# Comparing minibinder variants against glutaredoxin 1

The target is glutaredoxin 1 (Grx1).

Target sequence: MFTVIFGRPGCPYCVRAKELAERLKEQRDDFDFRYVDIHAEGITKADLEKTVGKPVETVPQIFVDEKHIGGCTDFEAYVKEHQLLQ

Starting binder sequence: GGGEAIRELEELIERMRRVLGPEWEEQFRHIREFFEQYEDEPELLEEALRRMEELFERFLRRGKPKSEREIDRFLEKVFSEISDALDEWIARQ

Co-folded model of the target and the binder:
Amino acid sequence: MFTVIFGRPGCPYCVRAKELAERLKEQRDDFDFRYVDIHAEGITKADLEKTVGKPVETVPQIFVDEKHIGGCTDFEAYVKEHQLLQ
Amino acid sequence: GGGEAIRELEELIERMRRVLGPEWEEQFRHIREFFEQYEDEPELLEEALRRMEELFERFLRRGKPKSEREIDRFLEKVFSEISDALDEWIARQ
């Protein structure tokens, strides 16, 4: 299972999503992730919209195994619904 | 100036606390920290406030009591709009 988080500096919900992914990696041998700082990488919201295929209004934006999950709250719900943490 | 924006922020936070409940104090603290960090930049703070008020008014128009997930999603949008306002303001400097 590989997760990509697109986030930015100064965003508490980006930190929250990243910390959840860190906990998952610590607890699961089958989980890894990449955090992408969109400012450092020169990635715009238009670039994210192209990848997502619809308007992007918020960060973070999270993908699990290339499937767009949504933002931080969607990622938290995904983790809970799939019982990925014990 | 900056003092007026901070007073207006506290009024908005109080309204949000009444509607959303006391569980969200950490998120309110993060918003206050942003305003304190940029207290010398009243144009930025006034724009951030305007966006937050518009989001809150839109949230209220949905009616009925909100779930925790809906409130978290609302606050996620609030932080995104504050971040956008900051980015736009930086670009103009």
């Amino acid at each position: 299972m590989f997760t990509v988080i697109f986030g930015r500096p100064g965003c508490p919900y980006c930190v929250r999503a990243k910390e959840l992914a860190e906990r998952l990696k610590e607890q699961r041998d089958d989980f890894d992730f990449r955090y992408v700082d969109i400012h450092a990488e020169g990635i715009t919201k238009a670039d994210l919209e192209k990848t997502v295929g619809k308007p992007v209004e918020t960060v973070p934006q999270i993908f699990v195994d290339e499937k767009h999950i949504g933002g931080c709250t969607d990622f938290e719900a995904y983790v809970k619904e799939h019982q990925l943490l014990q | 100036g900056g003092g007026e924006a901070i007073r207006e922020l506290e009024e908005l936070i109080e309204r949000m606390r009444r509607v959303l409940g006391p569980e969200w104090e950490e998120q309110f603290r993060h918003i206050r920290e942003f305003f304190e960090q940029y207290e010398d930049e009243p144009e930025l703070l006034e724009e951030a406030l305007r966006r937050m008020e518009e989001l809150f008014e839109r949230f209220l128009r949905r009616g009925k009591p909100k779930s925790e997930r809906e409130i978290d999603r609302f606050l996620e949008k609030v932080f995104s709009e504050i971040s956008d306002a900051l980015d736009e303001w930086i670009a103009r400097q």

Every structure and every effect on binding described here is computed, and none is measured.

## 1. Q27M

The starting design serves as the reference. Its Q27, on helix 2, rests against the target's Y13, and the edit replaces this glutamine with methionine. Predicted binding to the target after Q27M: improved.

M27 keeps the Y13 contact and also reaches the target's P12. A flexible, nonpolar side chain probably suits these rings better than a polar amide does. The gain comes even though binder E76 loses its packing against target C72 and a hydrogen bond to target T73. This variant becomes the reference.

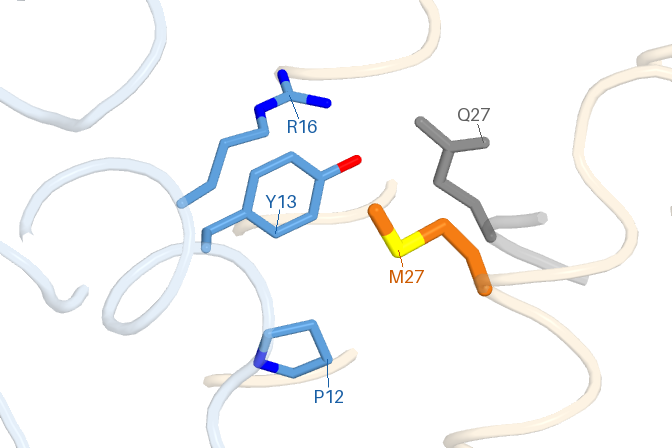
Q27M, with the old side chain in gray, the new one in orange, and target residues P12, Y13 and R16 in blue. Dashes in these pictures mark polar contacts in a single prediction; the text counts only contacts that most of the models share.

## 2. F79H

Binder F79, on helix 4, lies against the target's P12 and Y13. When F79H is introduced into the reference, predicted binding is greatly weakened.

The variant cannot be placed reliably on the target, so it has no new contacts to read. Histidine is aromatic too, but smaller and more polar, which suggests that this site needs a broad hydrophobic face. F79 stays.

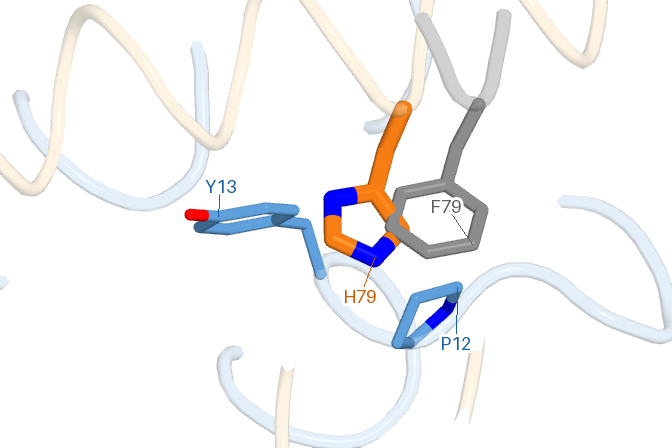
F79H beside target residues P12 and Y13.

## 3. L75W

One turn earlier on helix 4, binder L75 touches the target's Y13. Here is the computed call for L75W: binding is sharply down.

No dependable model of the complex emerges. The bulky indole plausibly cannot fit where leucine sits without pushing the helix away from Y13. The reference is unchanged.

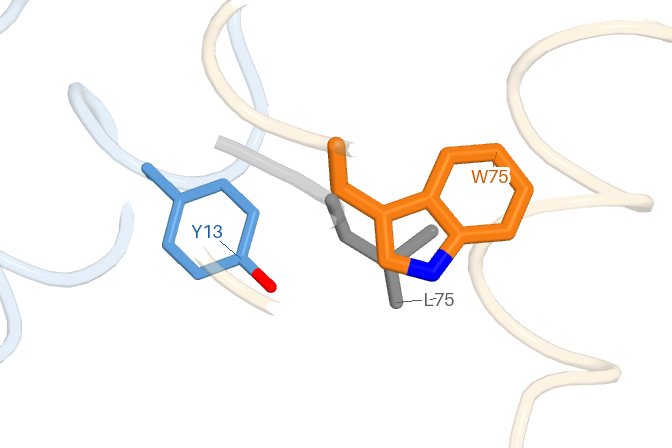
L75W with target residue Y13.

## 4. S80V

Binder S80, also on helix 4, contacts the target's T58 and hydrogen-bonds to the backbone of its V59. The thing to know about S80V is that it weakens the predicted interaction.

V80 still meets T58, but the bond to V59 is gone, and the missing hydroxyl is a likely cause of the decline. Nearby, binder E76 gains contact with T58 and loses its bond to the backbone of target C72. Binder D84 switches its salt bridge from target K45 to target R8, which also gains a hydrogen bond with binder S83. The edit is dropped.

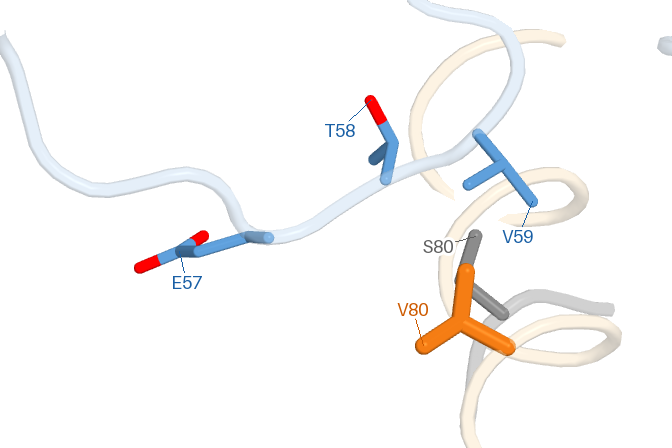
S80V alongside target residues E57, T58 and V59.

## 5. E76V

The binder's E76, on helix 4, leans on target Y13 and hydrogen-bonds to the backbone of target C72 and T73. Predicted binding to the target after E76V: greatly reduced.

The binder's position on the target becomes uncertain. A carboxylate is a good acceptor for backbone NH groups, and valine has neither the reach nor the polar atoms to replace it, so the edit probably removes an anchor. E76 is retained.

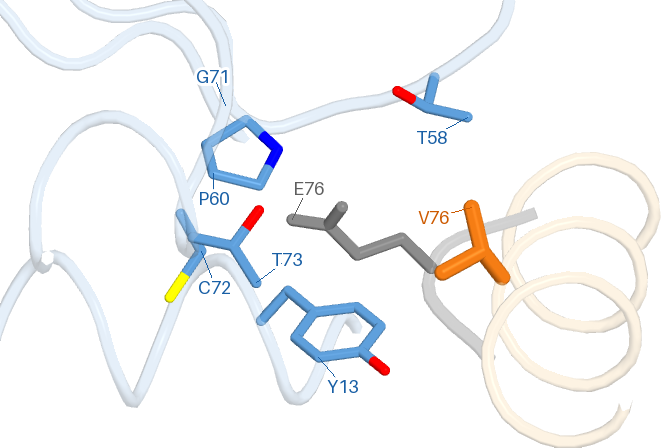
E76V among target residues including Y13, G71, C72 and T73.

## 6. W24M

W24 sits in a binder loop and only grazes the target's Y13. When W24M is introduced into the reference, predicted binding is left essentially unchanged.

M24 makes no consistent contact with the target. The tryptophan seems to contribute little at this edge of the interface, so little is lost with it. With no gain to carry forward, the reference keeps W24.

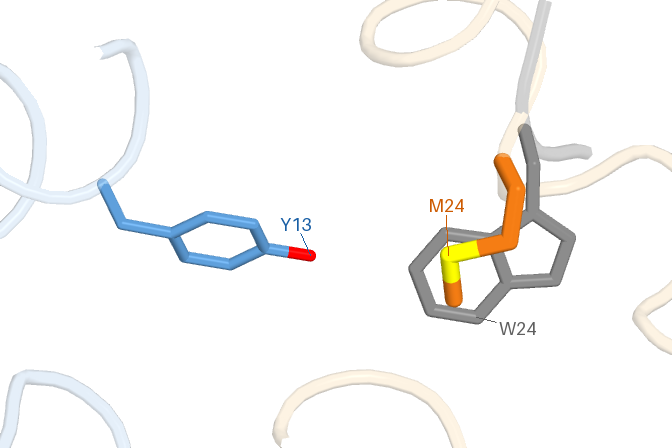
W24M shown with target residue Y13.

## 7. I90E

Binder I90, near the end of helix 4, has no persistent contact with the target. Here is the computed call for I90E: binding is up by a wide margin.

E90 merely brushes the target's H39, so the contacts do not explain a change this large. The negative charge might complement the region around target R8 from a distance, or glutamate might suit this end of the helix better, but both ideas are conjecture. The reference now carries Q27M/I90E.

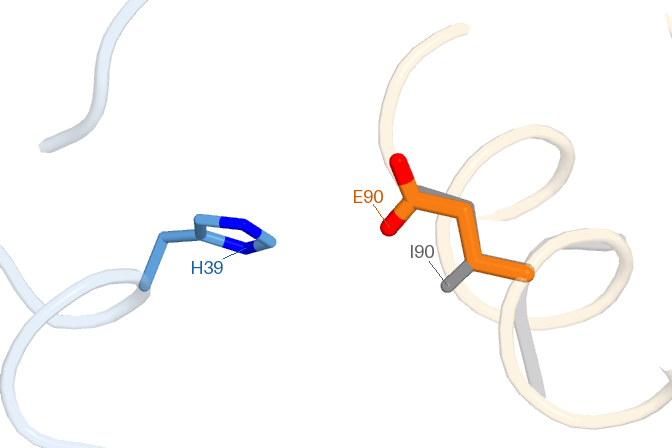
I90E shown with target residue H39.

## 8. S83R

Binder S83, on helix 4, sits against the target's R8. The thing to know about S83R is that it is predicted to weaken the interaction severely.

The modelling yields no trustworthy arrangement of the two proteins. The edit would put a long, positively charged side chain beside a target arginine, making repulsion a reasonable explanation. The variant is set aside.

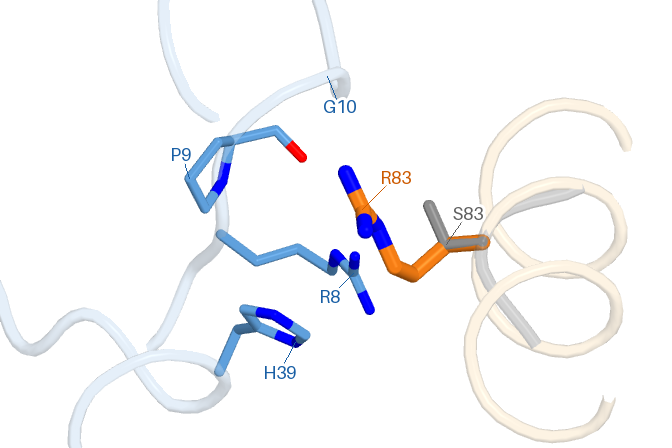
S83R laid onto the earlier design's pose, with target residues R8, P9, G10 and H39.

## 9. D87E

Binder D87, on helix 4, forms a salt bridge with the target's R8. Glutamate has the same charge and an extra methylene group. Predicted binding to the target after D87E: much reduced.

E87 still pairs with R8, but binder D84 leaves target K45 and joins it there. The longer side chain may upset the spacing of these charge pairs, although that shift hardly accounts for the size of the drop. D87 remains.

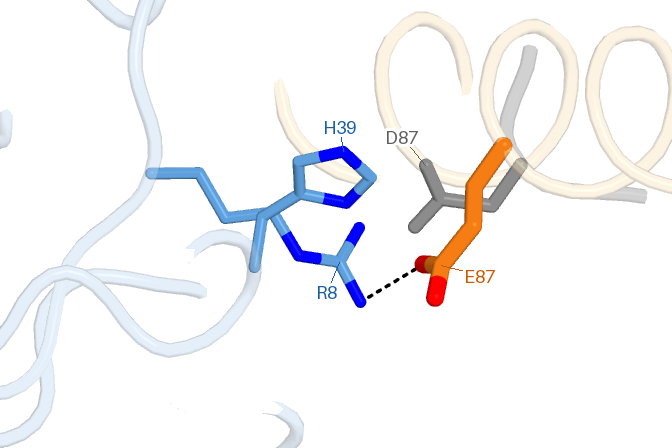
D87E near target residues R8 and H39.

## 10. S80W

This edit puts tryptophan in place of binder S80, which touches target T58 and bonds to the backbone of target V59. When S80W is introduced into the reference, predicted binding stays about the same.

W80 spreads over the target's K45, V56, E57, T58 and V59, and its hydrogen bond goes to the V56 backbone instead. Binder K77 gains a salt bridge to E57, binder E76 contacts T58, and binder S83 hydrogen-bonds to target R8. The new interactions may only repay the loss of serine's bond, a reminder that a larger footprint need not rank higher. The reference keeps S80.

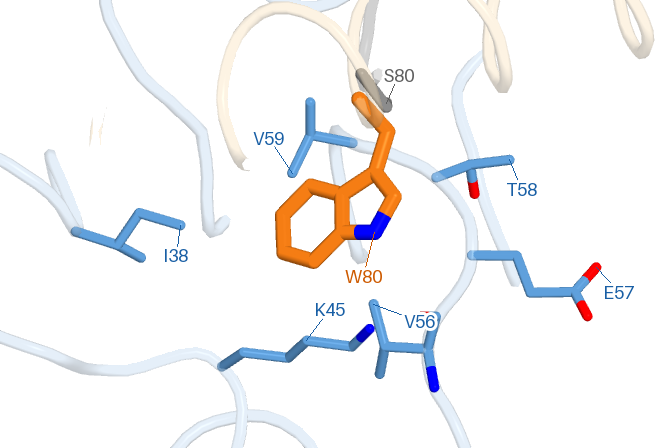
S80W with target residues I38, K45, V56, E57, T58 and V59.

## 11. S80L

Leucine now replaces the same binder serine, with its contact to target T58 and its bond to the V59 backbone. Here is the computed call for S80L: binding is down.

L80 touches the target's E57, T58 and V59, and binder E76, K77 and S83 gain the same contacts as with tryptophan. Yet leucine, like valine, has no side-chain hydrogen-bond donor. Taken together, the variants suggest that position 80 benefits from bonding to the backbone of this target loop, as serine and tryptophan do. The edit is not kept.

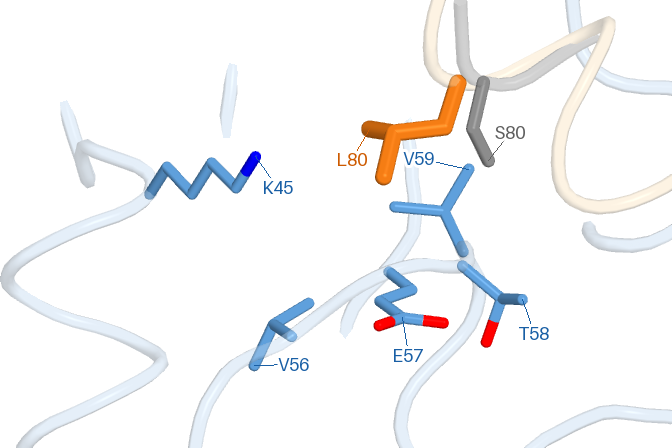
S80L with target residues K45, V56, E57, T58 and V59.

## 12. S83F

Binder S83, which lies against target R8, is changed to phenylalanine. The thing to know about S83F is that it strengthens the predicted interaction.

F83 keeps the R8 contact and extends to the target's G10 and C11. At target T73, binder E76 regains a hydrogen bond, and binder R69 takes over the packing from binder D72. The neutral ring probably helps by covering loop surface that serine cannot reach. Since a large residue fits here, arginine's difficulty is more likely charge than size. The reference becomes Q27M/S83F/I90E.

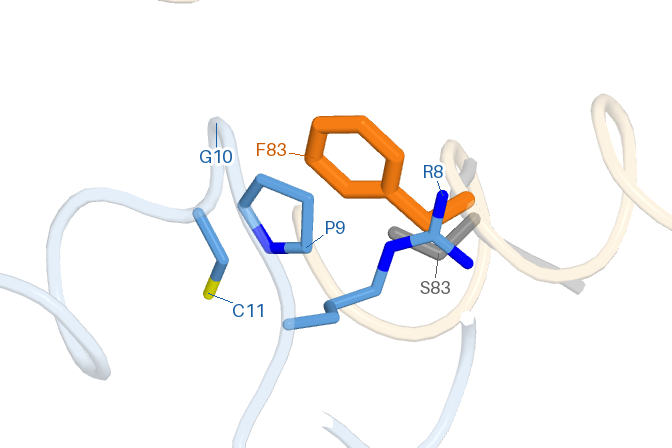
S83F beside target residues R8, P9, G10 and C11.

## 13. F79M

Methionine replaces binder F79, whose ring meets the target's P12 and Y13. Predicted binding to the target after F79M: reduced.

M79 touches the same residues. Binder D72 trades its packing against Y13 for a backbone hydrogen bond, and binder D87 gains a hydrogen bond to target H39. A flexible chain presumably matches the proline and tyrosine less well than a flat ring does. Read alongside F79H, this points to a need for both aromatic shape and nonpolar character. F79 is kept.

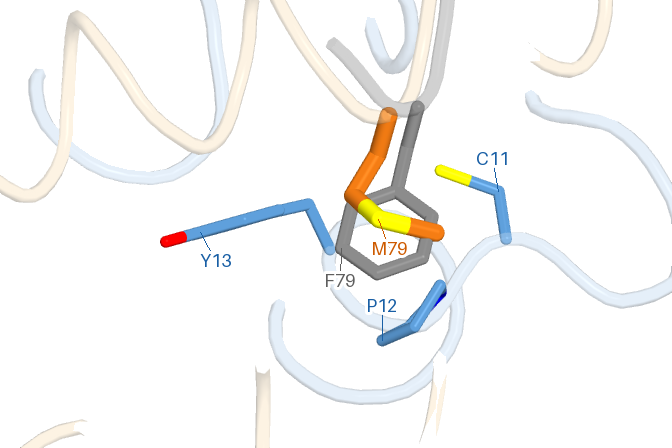
F79M next to target residues C11, P12 and Y13.

## 14. D87A

Binder D87, the salt-bridge partner of target R8, is changed to alanine. When D87A is introduced into the reference, predicted binding is weakened dramatically.

A87 has only a glancing contact with R8. Binder F83 gains a backbone hydrogen bond to that arginine, and binder D72 replaces R69 against target T73. The lost charge pair is the likely cost. Because glutamate also fares poorly here, the site appears to need aspartate's length as well as its charge. The reference stands.

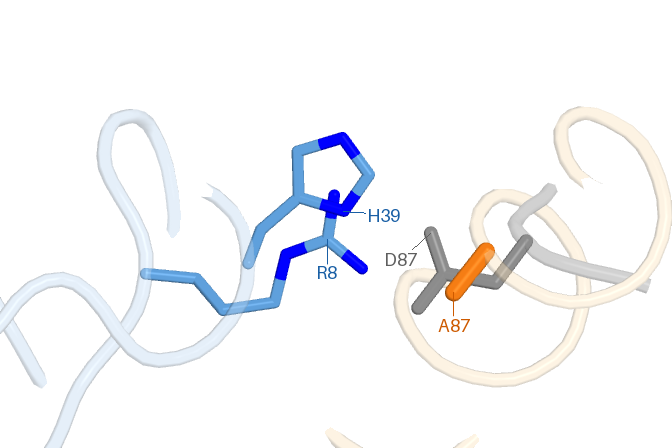
D87A with target residues R8 and H39.

## 15. L75I

Binder L75, in contact with target Y13, is exchanged for its isomer isoleucine. Here is the computed call for L75I: binding is steeply down.

I75 still touches Y13. Binder E76 gains contact with target T58, binder K77 pairs with target E57, and binder D72 again replaces R69 against target T73. None of this explains the drop. Isoleucine branches closer to the backbone and is less favorable in helices, so, as with tryptophan, shape may be the issue. L75 stays.

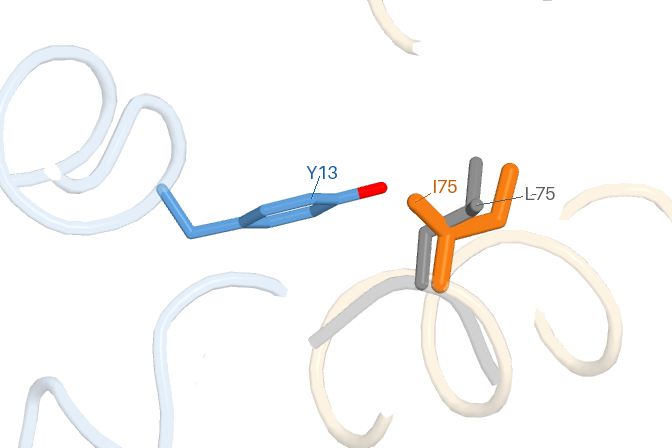
L75I beside target residue Y13.

## 16. M27W

Binder M27, on helix 2, rests on the target's P12 and Y13. The thing to know about M27W is that it is expected to weaken the interaction.

W27 keeps those contacts and adds target R16, while binder D72 takes R69's place against target T73. The rigid indole may fit less comfortably than methionine, which can bend to follow the surface. The reference keeps M27.

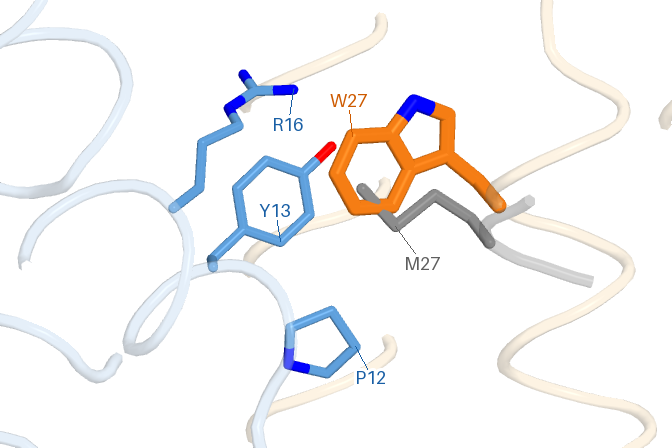
M27W with target residues P12, Y13 and R16.

## The best-ranked design

The best design overall carries Q27M/S83F/I90E. Its predicted binding is far better than that of the starting design, and its interface is modelled with confidence.

Final binder sequence: GGGEAIRELEELIERMRRVLGPEWEEMFRHIREFFEQYEDEPELLEEALRRMEELFERFLRRGKPKSEREIDRFLEKVFSEIFDALDEWEARQ

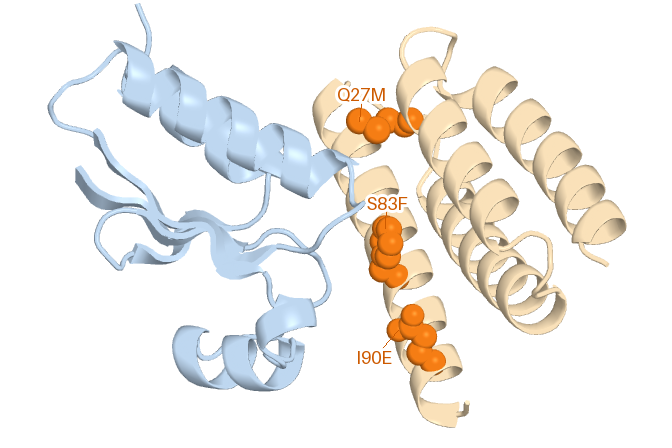
The whole final complex, with the target in pale blue, the binder in pale orange, and the side chains changed by Q27M/S83F/I90E as orange spheres.

## What Grx1 wants from a binder

The predictions favor an interface carried mainly by binder helix 4, with well-fitted hydrophobic cover for the target's P12 and Y13. That means leucine at binder position 75, phenylalanine at 79 and, from helix 2, methionine at 27. Phenylalanine at 83 extends the cover to the target's R8, G10 and C11.

The favored polar contacts are just as specific. Glutamate at binder position 76 bonds to target C72 and T73, serine at 80 bonds to the target's V59 backbone, and aspartate at 87 pairs with target R8. Tryptophan does about as well as serine at 80, and glutamate is strongly preferred to isoleucine at 90, for unclear reasons. Salt bridges also join binder R69 and R73 to target D74, binder D72 to target R16, and binder D84 to target K45, though no variant edits those positions.

The predictions argue against arginine at binder position 83, valine at 76, purely aliphatic side chains at 80, histidine or methionine at 79, and tryptophan at 27 or 75. They also caution against assuming that a conservative edit is harmless: L75I and D87E keep their target partners, yet both lose heavily in predicted binding.